# Reading a minibinder's interface with an Ltp family lipoprotein

The binder covers a mixed surface on its target, an Ltp family lipoprotein from the Terrabacteria group. Helices and adjoining loops present methionines and tyrosines alongside lysines, serines and a glutamine.

Target sequence, possibly a single domain of the protein: MANLPTEYKSALNKAYAYSEKMAMSKMGLYNQLTSEYGEKFSPEAAQYAIDNVKADWNSNTLIKARKYQDSMSMSPEAIRDQLTSEYGEKFTQEEADYAIQNLN

Starting binder, 88 residues: GEEEDEEVLELIEMALGLDPKAIRNLGEEGQMKVLEILESLDPESVDLEVLKARATTLVEAAKSEEIKERAVTLVAKIKEAMEEAEEQ

Backbone model:
Amino acid sequence: MANLPTEYKSALNKAYAYSEKMAMSKMGLYNQLTSEYGEKFSPEAAQYAIDNVKADWNSNTLIKARKYQDSMSMSPEAIRDQLTSEYGEKFTQEEADYAIQNLN
Amino acid sequence: GEEEDEEVLELIEMALGLDPKAIRNLGEEGQMKVLEILESLDPESVDLEVLKARATTLVEAAKSEEIKERAVTLVAKIKEAMEEAEEQ
Repeated sequence: MANLPTEYKSALNKAYAYSEKMAMSKMGLYNQLTSEYGEKFSPEAAQYAIDNVKADWNSNTLIKARKYQDSMSMSPEAIRDQLTSEYGEKFTQEEADYAIQNLN
Repeated sequence: GEEEDEEVLELIEMALGLDPKAIRNLGEEGQMKVLEILESLDPESVDLEVLKARATTLVEAAKSEEIKERAVTLVAKIKEAMEEAEEQ
């Protein structure tokens, strides 16, 4: 892919924005990029974006954990469940463990 | 500002993504915060099936009569919006 399509570059730019500003997980980001209610990128462009974005997934998980605690008054164990939920954030179990270990 | 708009969008995504179990386990204050977020949404900007599911869970799990009454009203508004979308 020496001549990268513009859609792929646009998807990658959006991936950086979402991961940094909304503290998304990798899979949450993919869904946001492809969603009919989101960015509507092709699966190929979204896959390229999540494969190439350089995000700190542990940091994002901790940031999100703090937001659940502060904005919705959730307990740490409820936050762990929400962080890994298929309804929710879709962080990995390892990322959720990191977040809970560093949560106040 | 632009940062504040992104924070609001994030709270919306968090609320829409709440596991039903998480809604049931919230205390009254948490449920009220979630209800207020869901009430603020533009029906044309969200998946109405997801929105209805979250509001319905709030009806079922409401920790106060105020939350229940407002959640019931919200479900009714969502159903009306869904019917209007189907007519178009």

The binder's first helix lies along target M22, K64, K67 and Y68. The following loop and second helix reach target Q82, S85 and Y87, while the third helix meets target S71 and M72.

All structures and binding effects here are computed, and none has been tested experimentally. Each candidate is built from, and compared with, the working design, meaning the best one so far.

## 1. Positions 6 and 18

This candidate changes E to L at position 6 and L to F at position 18. Binder E6 forms a salt bridge with target K21, and binder L18 rests against target M72 and Q82. Adding these substitutions should make binding much weaker. The complex cannot be modelled reliably, so lost charge pairing and crowding by the ring remain guesses.

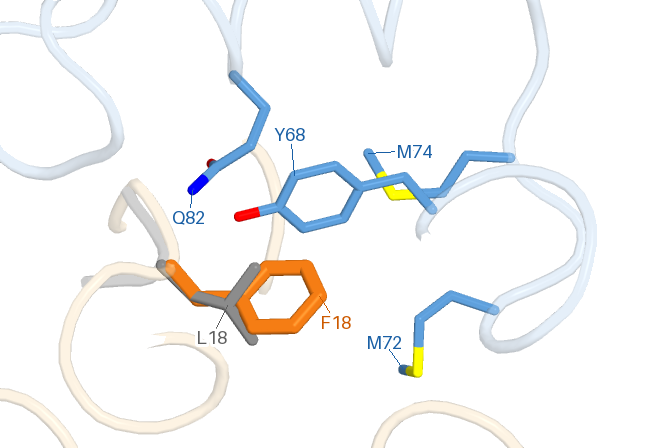
L to F at position 18 near target Y68, M72, M74 and Q82, with the old side chain gray, the new one orange and target residues blue. The close-ups each come from a single predicted structure, whose polar contacts are dashed; the text goes by what most predictions agree on, which may be fewer bonds.

## 2. Positions 11 and 47

Next come L to K at position 11 and D to S at position 47. Binder L11 grazes target S71 and M72, and loop residue D47 grazes target Y37. Per the model, binding moves sharply downward, with no dependable placement of the binder. Lysine may be uncomfortable near the target's nonpolar M72, though either substitution could be responsible.

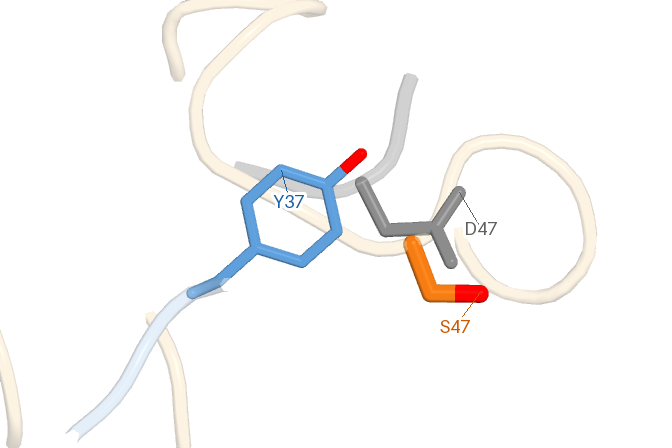
D to S at position 47 beside target Y37.

## 3. Position 10

The sole substitution is E to R at position 10. Binder E10 lies against target M22 and forms salt bridges with target K64 and K67. Affinity will probably decrease greatly. No trustworthy arrangement emerges, but repulsion is a natural inference: a positive side chain replaces a negative one beside the target's lysines.

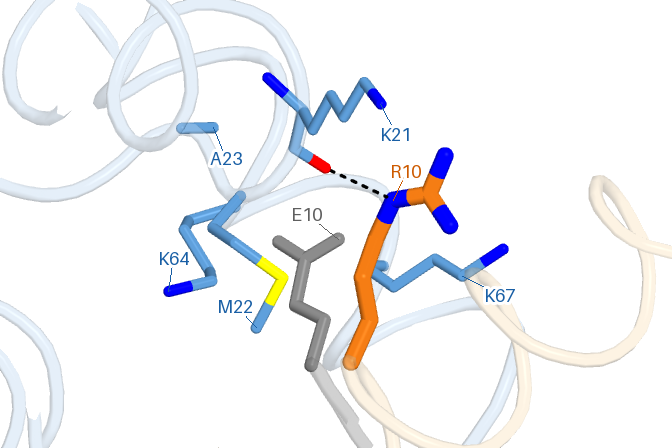
E to R at position 10 near target M22, K64 and K67.

## 4. Positions 21 and 26

Here the binder takes K to S at position 21 and L to F at position 26. Its K21 pairs with target D81, and its L26 brushes target M72 and M74. The model reports severely impaired binding and leaves the binder's position uncertain. Serine cannot keep the salt bridge, and a rigid ring may fit the methionines poorly.

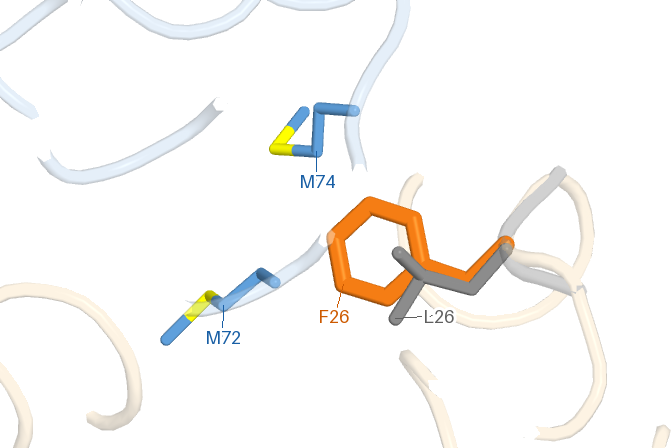
L to F at position 26 near target M72 and M74, with the variant laid onto the earlier design's pose.

## 5. Positions 14 and 19

This candidate combines M to F at position 14 with D to N at position 19. Binder M14 nestles among target K64, K67, Y68 and M72. Binder D19 hydrogen-bonds to target S85 and, through its backbone, to Q82. Binding should become much weaker. With no reliable complex to inspect, both the stiffer ring and the lost negative charge are suspects.

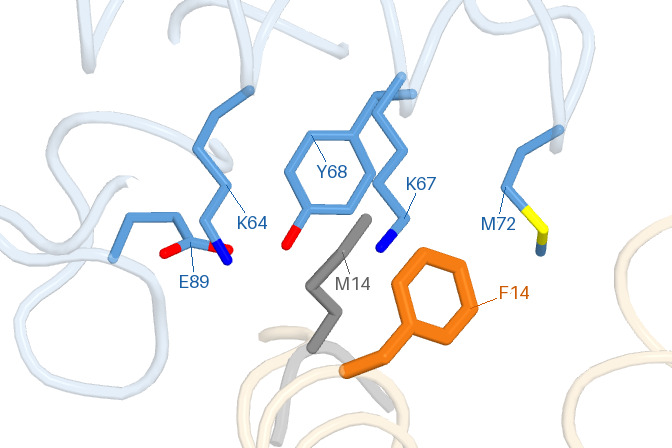
M to F at position 14 among target K64, K67, Y68 and M72.

## 6. Position 26

The substitution is L to M at position 26, where the binder's leucine only skims target M72 and M74. Modelled binding moves upward, and this becomes the working design. Binder M26 now settles against both methionines. Its unbranched, flexible side chain plausibly reaches a fit unavailable to leucine or phenylalanine.

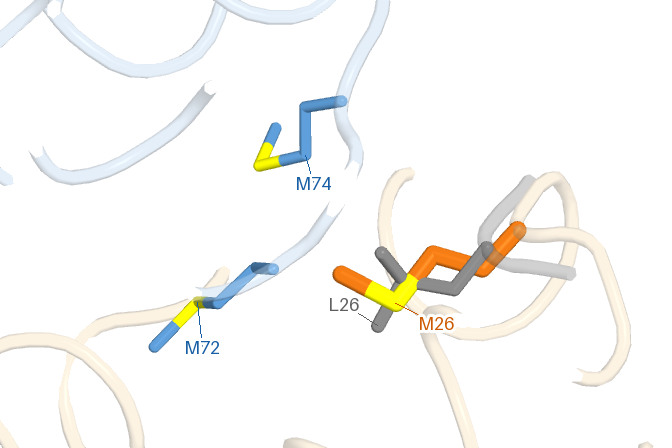
L to M at position 26 beside target M72 and M74.

## 7. Positions 13 and 47

Now the substitutions are E to I at position 13 and D to W at position 47. Binder E13 lightly touches target M22, and D47 leans on target Y37. Affinity will probably decrease. Binder I13 adds no contact, W47 finds no lasting partner, and M26 slips off target M72. Larger nonpolar surface seems of little use unless it meets the target.

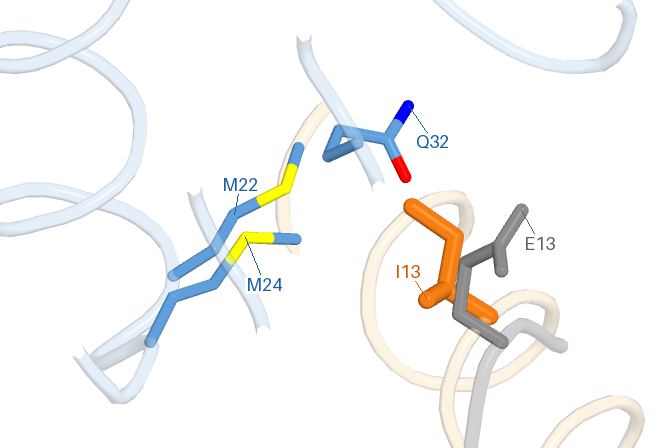
E to I at position 13 near target M22, M24 and Q32.

## 8. Positions 22 and 47

This candidate has A to Y at position 22 and D to E at position 47. Binder A22 sits just within reach of target M74 and Q82, while D47 contacts target Y37. The prediction is greatly impaired binding, without a credible docked structure. Tyrosine may be too large for alanine's space, although position 47 could also contribute.

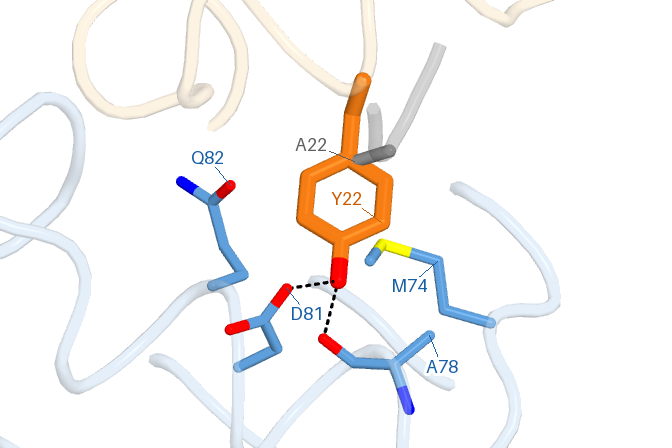
A to Y at position 22 near target M74, D81 and Q82.

## 9. Positions 10 and 22

The changes are E to F at position 10 and A to T at position 22. Binder E10 pairs with target K64 and K67 and touches M22; binder A22 grazes target M74 and Q82. Together they should make binding tighter, and both enter the working design.

Binder F10 spreads across target K21, M22, A23, I63, K64 and K67. Lysines have long hydrocarbon stems, which can accommodate a ring. Binder T22 rests against target M74 and Q82 and hydrogen-bonds to the latter. Binder E7 also gains a salt bridge with target K67, although P20 leaves target Y87. Neither substitution can claim the credit alone.

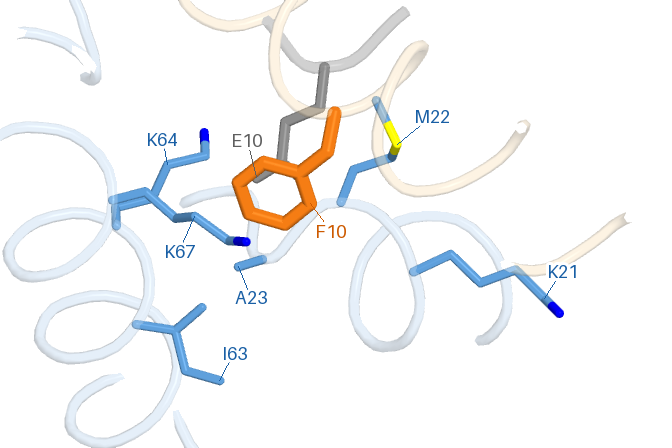
E to F at position 10 among target M22, I63, K64 and K67.

## 10. Positions 14 and 22

Here we have M to K at position 14 and T to A at position 22. Binder M14 contacts target K64, K67, Y68 and M72, while T22 engages target M74 and Q82. Per the model, binding falls steeply, and the binder has no convincing placement. The likely costs are a positive charge near target lysines and the loss of threonine's hydrogen bond.

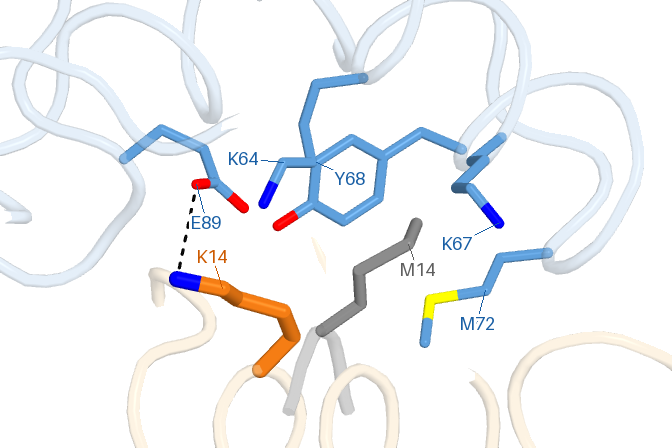
M to K at position 14 near target K64, K67, Y68 and M72.

## 11. Positions 19 and 29

This candidate makes D to E at position 19 and E to R at position 29. Binder D19 engages target Q82, S85 and Y87, and E29 hydrogen-bonds to target S73. Affinity will probably decrease greatly. Binder E19 keeps the hydrogen bonds but loses target Y87. Binder R29 disengages, and K33 loses target M72 and S73, suggesting a loosened third helix.

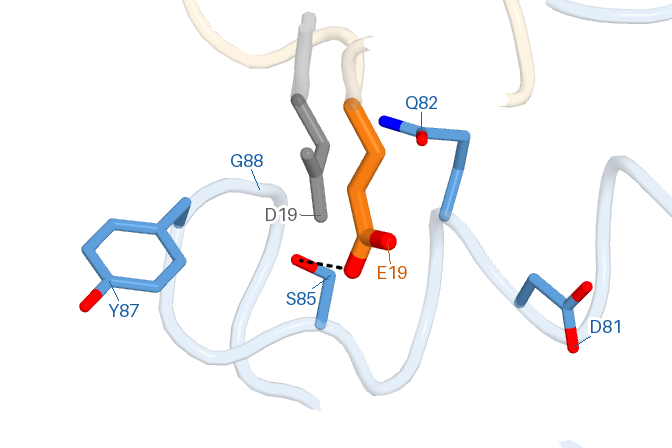
D to E at position 19 near target Q82, S85 and Y87.

## 12. Positions 6 and 7

The substitutions are E to L at position 6 and E to D at position 7. These binder glutamates pair with target K21 and K67, respectively. Modelled binding is severely impaired. Binder D7 keeps its salt bridge, but L6 has no stable contact, and L18 loses target Y68 and Q82. Both candidates carrying L6 fare badly, though neither isolates it.

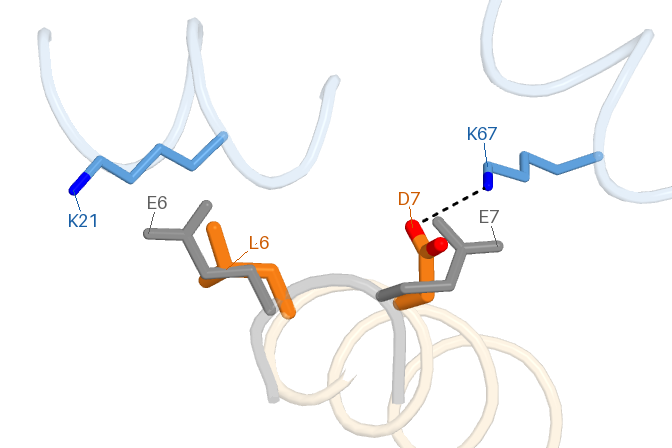
E to L at position 6 and E to D at position 7 near target K21 and K67.

## 13. Positions 1 and 41

Next are G to S at position 1 and L to A at position 41, binder loop positions with no persistent target contact. Binding should become tighter, so both join the working design. Neither new residue engages the target. Elsewhere, binder L11 gains target S71 and I37 gains target M72, while M14 loses M72. The contacts do not explain the gain; an indirect shift is possible.

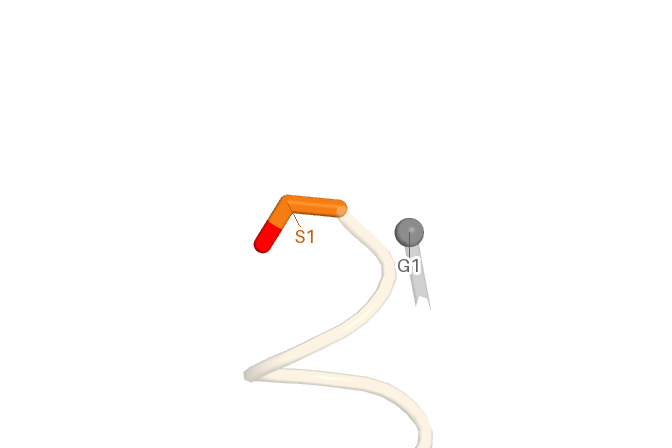
G to S at position 1, with the old binder laid onto the new pose and no target residue close enough to draw.

## 14. Positions 33 and 34

This candidate changes K to T at position 33 and V to A at position 34. Both binder residues touch target M72, and K33 also contacts target S71 and hydrogen-bonds to S73. Predicted binding moves downward. Binder T33 only skims the surface, A34 loses contact, and E29 loses its hydrogen bond to target S73. Shorter side chains probably leave this patch poorly covered, despite new salt bridges from the first helix.

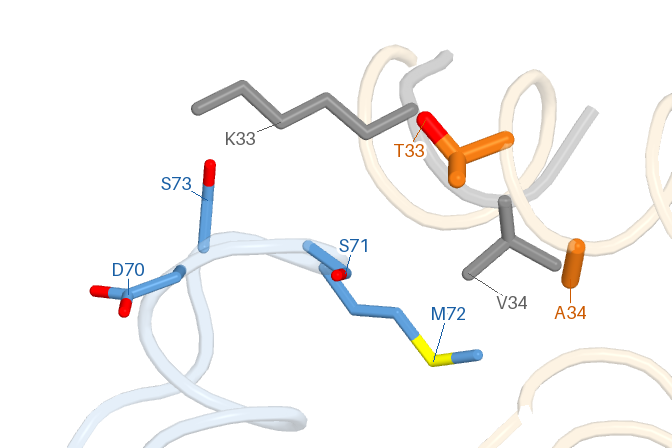
K to T at position 33 and V to A at position 34 near target S71, M72 and S73.

## 15. Positions 7 and 10

Here the binder takes E to I at position 7 and F to V at position 10. Its E7 pairs with target K67, and its F10 covers target M22, I63, K64 and K67. Affinity will probably drop sharply. Binder I7 loses the salt bridge, while V10 no longer reaches target I63 or K64. Valine looks too small for the patch, though the lost charge may matter too.

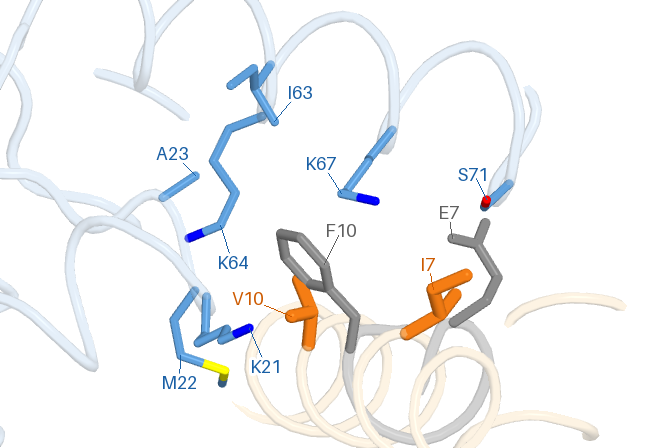
E to I at position 7 and F to V at position 10 near target M22, I63, K64 and K67.

## 16. Positions 7 and 13

The changes are E to A at position 7 and E to S at position 13, binder residues that meet target K67 and M22, respectively. The model reports greatly impaired binding. The salt bridge disappears, binder S13 scarcely reaches target M22, and T22 loses packing against target Q82. Removing acidic residues probably weakens attraction to this lysine-rich face.

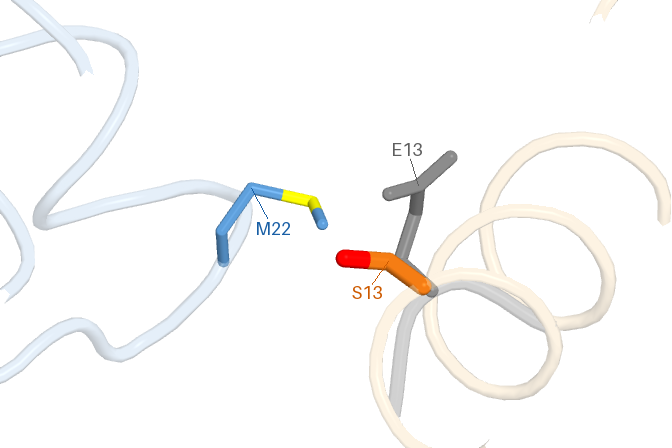
E to S at position 13 beside target M22.

## 17. Positions 11 and 19

This candidate pairs L to P at position 11 with D to Q at position 19. Binder L11 touches target S71, and D19 engages target Q82, S85 and Y87. Binding should become much weaker. Binder P11 merely grazes target M72, Q19 loses the hydrogen bonds, and E7 separates from target K67. Proline may distort the helix, while glutamine may not reproduce aspartate's compact, charged fit.

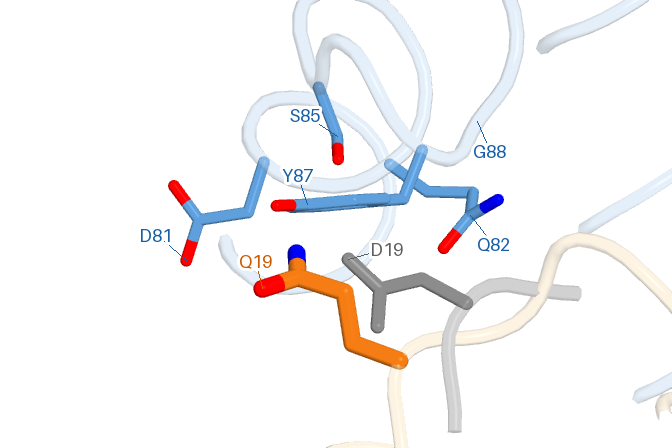
D to Q at position 19 near target Q82, S85 and Y87.

## 18. Positions 30 and 37

The substitutions are G to K at position 30 and I to M at position 37. Binder G30 lies close to target M72 and S73, and I37 rests on target M72. Modelled binding moves far downward. Binder K30 hydrogen-bonds to the backbone of target M72, and M37 retains its contact. Other contacts appear, but binder L11, M14 and L18 lose target S71, K64 and M72, respectively. Added bulk may displace the binder.

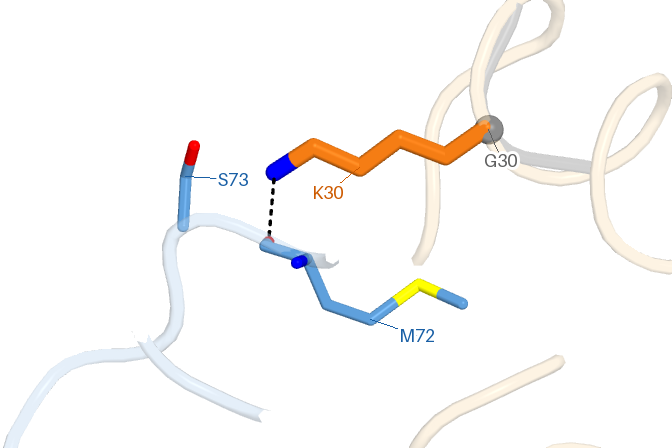
G to K at position 30 near target M72 and S73, with the old binder laid onto the new pose.

## What the predictions favor

The best design is candidate 13, carrying S1, F10, T22, M26 and A41. Its interface is modelled confidently, and its predicted binding is far better than the starting binder's.

Final sequence: SEEEDEEVLFLIEMALGLDPKTIRNMGEEGQMKVLEILESADPESVDLEVLKARATTLVEAAKSEEIKERAVTLVAKIKEAMEEAEEQ

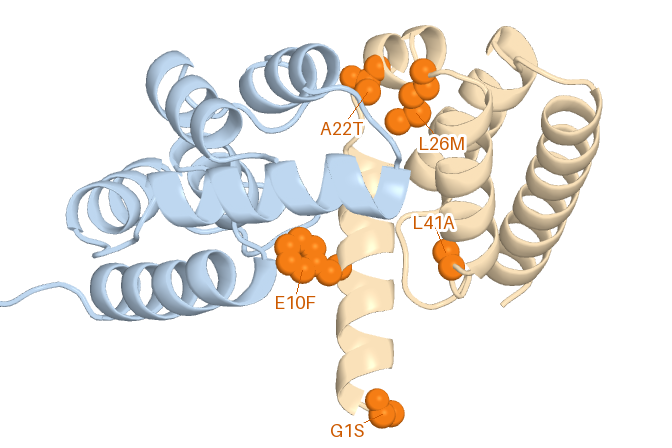
The final complex, with the target pale blue, the binder pale orange and side chains that differ from the start as orange spheres.

Along the first helix, the predictions favor a broad aromatic side chain at binder position 10, covering target M22, I63 and the lysine stems. Binder M14 adds flexible packing, and acidic E7 pairs with target K67. Around target M72 and M74, they favor nonpolar coverage from binder L18, V34, I37 and especially M26, the only gain isolated to one substitution.

Polar contacts complete the interface. The binder's G17 backbone, short acidic D19 and small hydroxyl-bearing T22 engage target Q82 or S85, while the longer E29 and K33 reach target S73.

The models argue against positive charge at binder positions 10 and 14, removing the first helix's glutamates, proline at 11, bulk at 22 or 30, and shortening 33 and 34. Apart from arginine at 10, these warnings come from paired substitutions, so the blame remains an inference.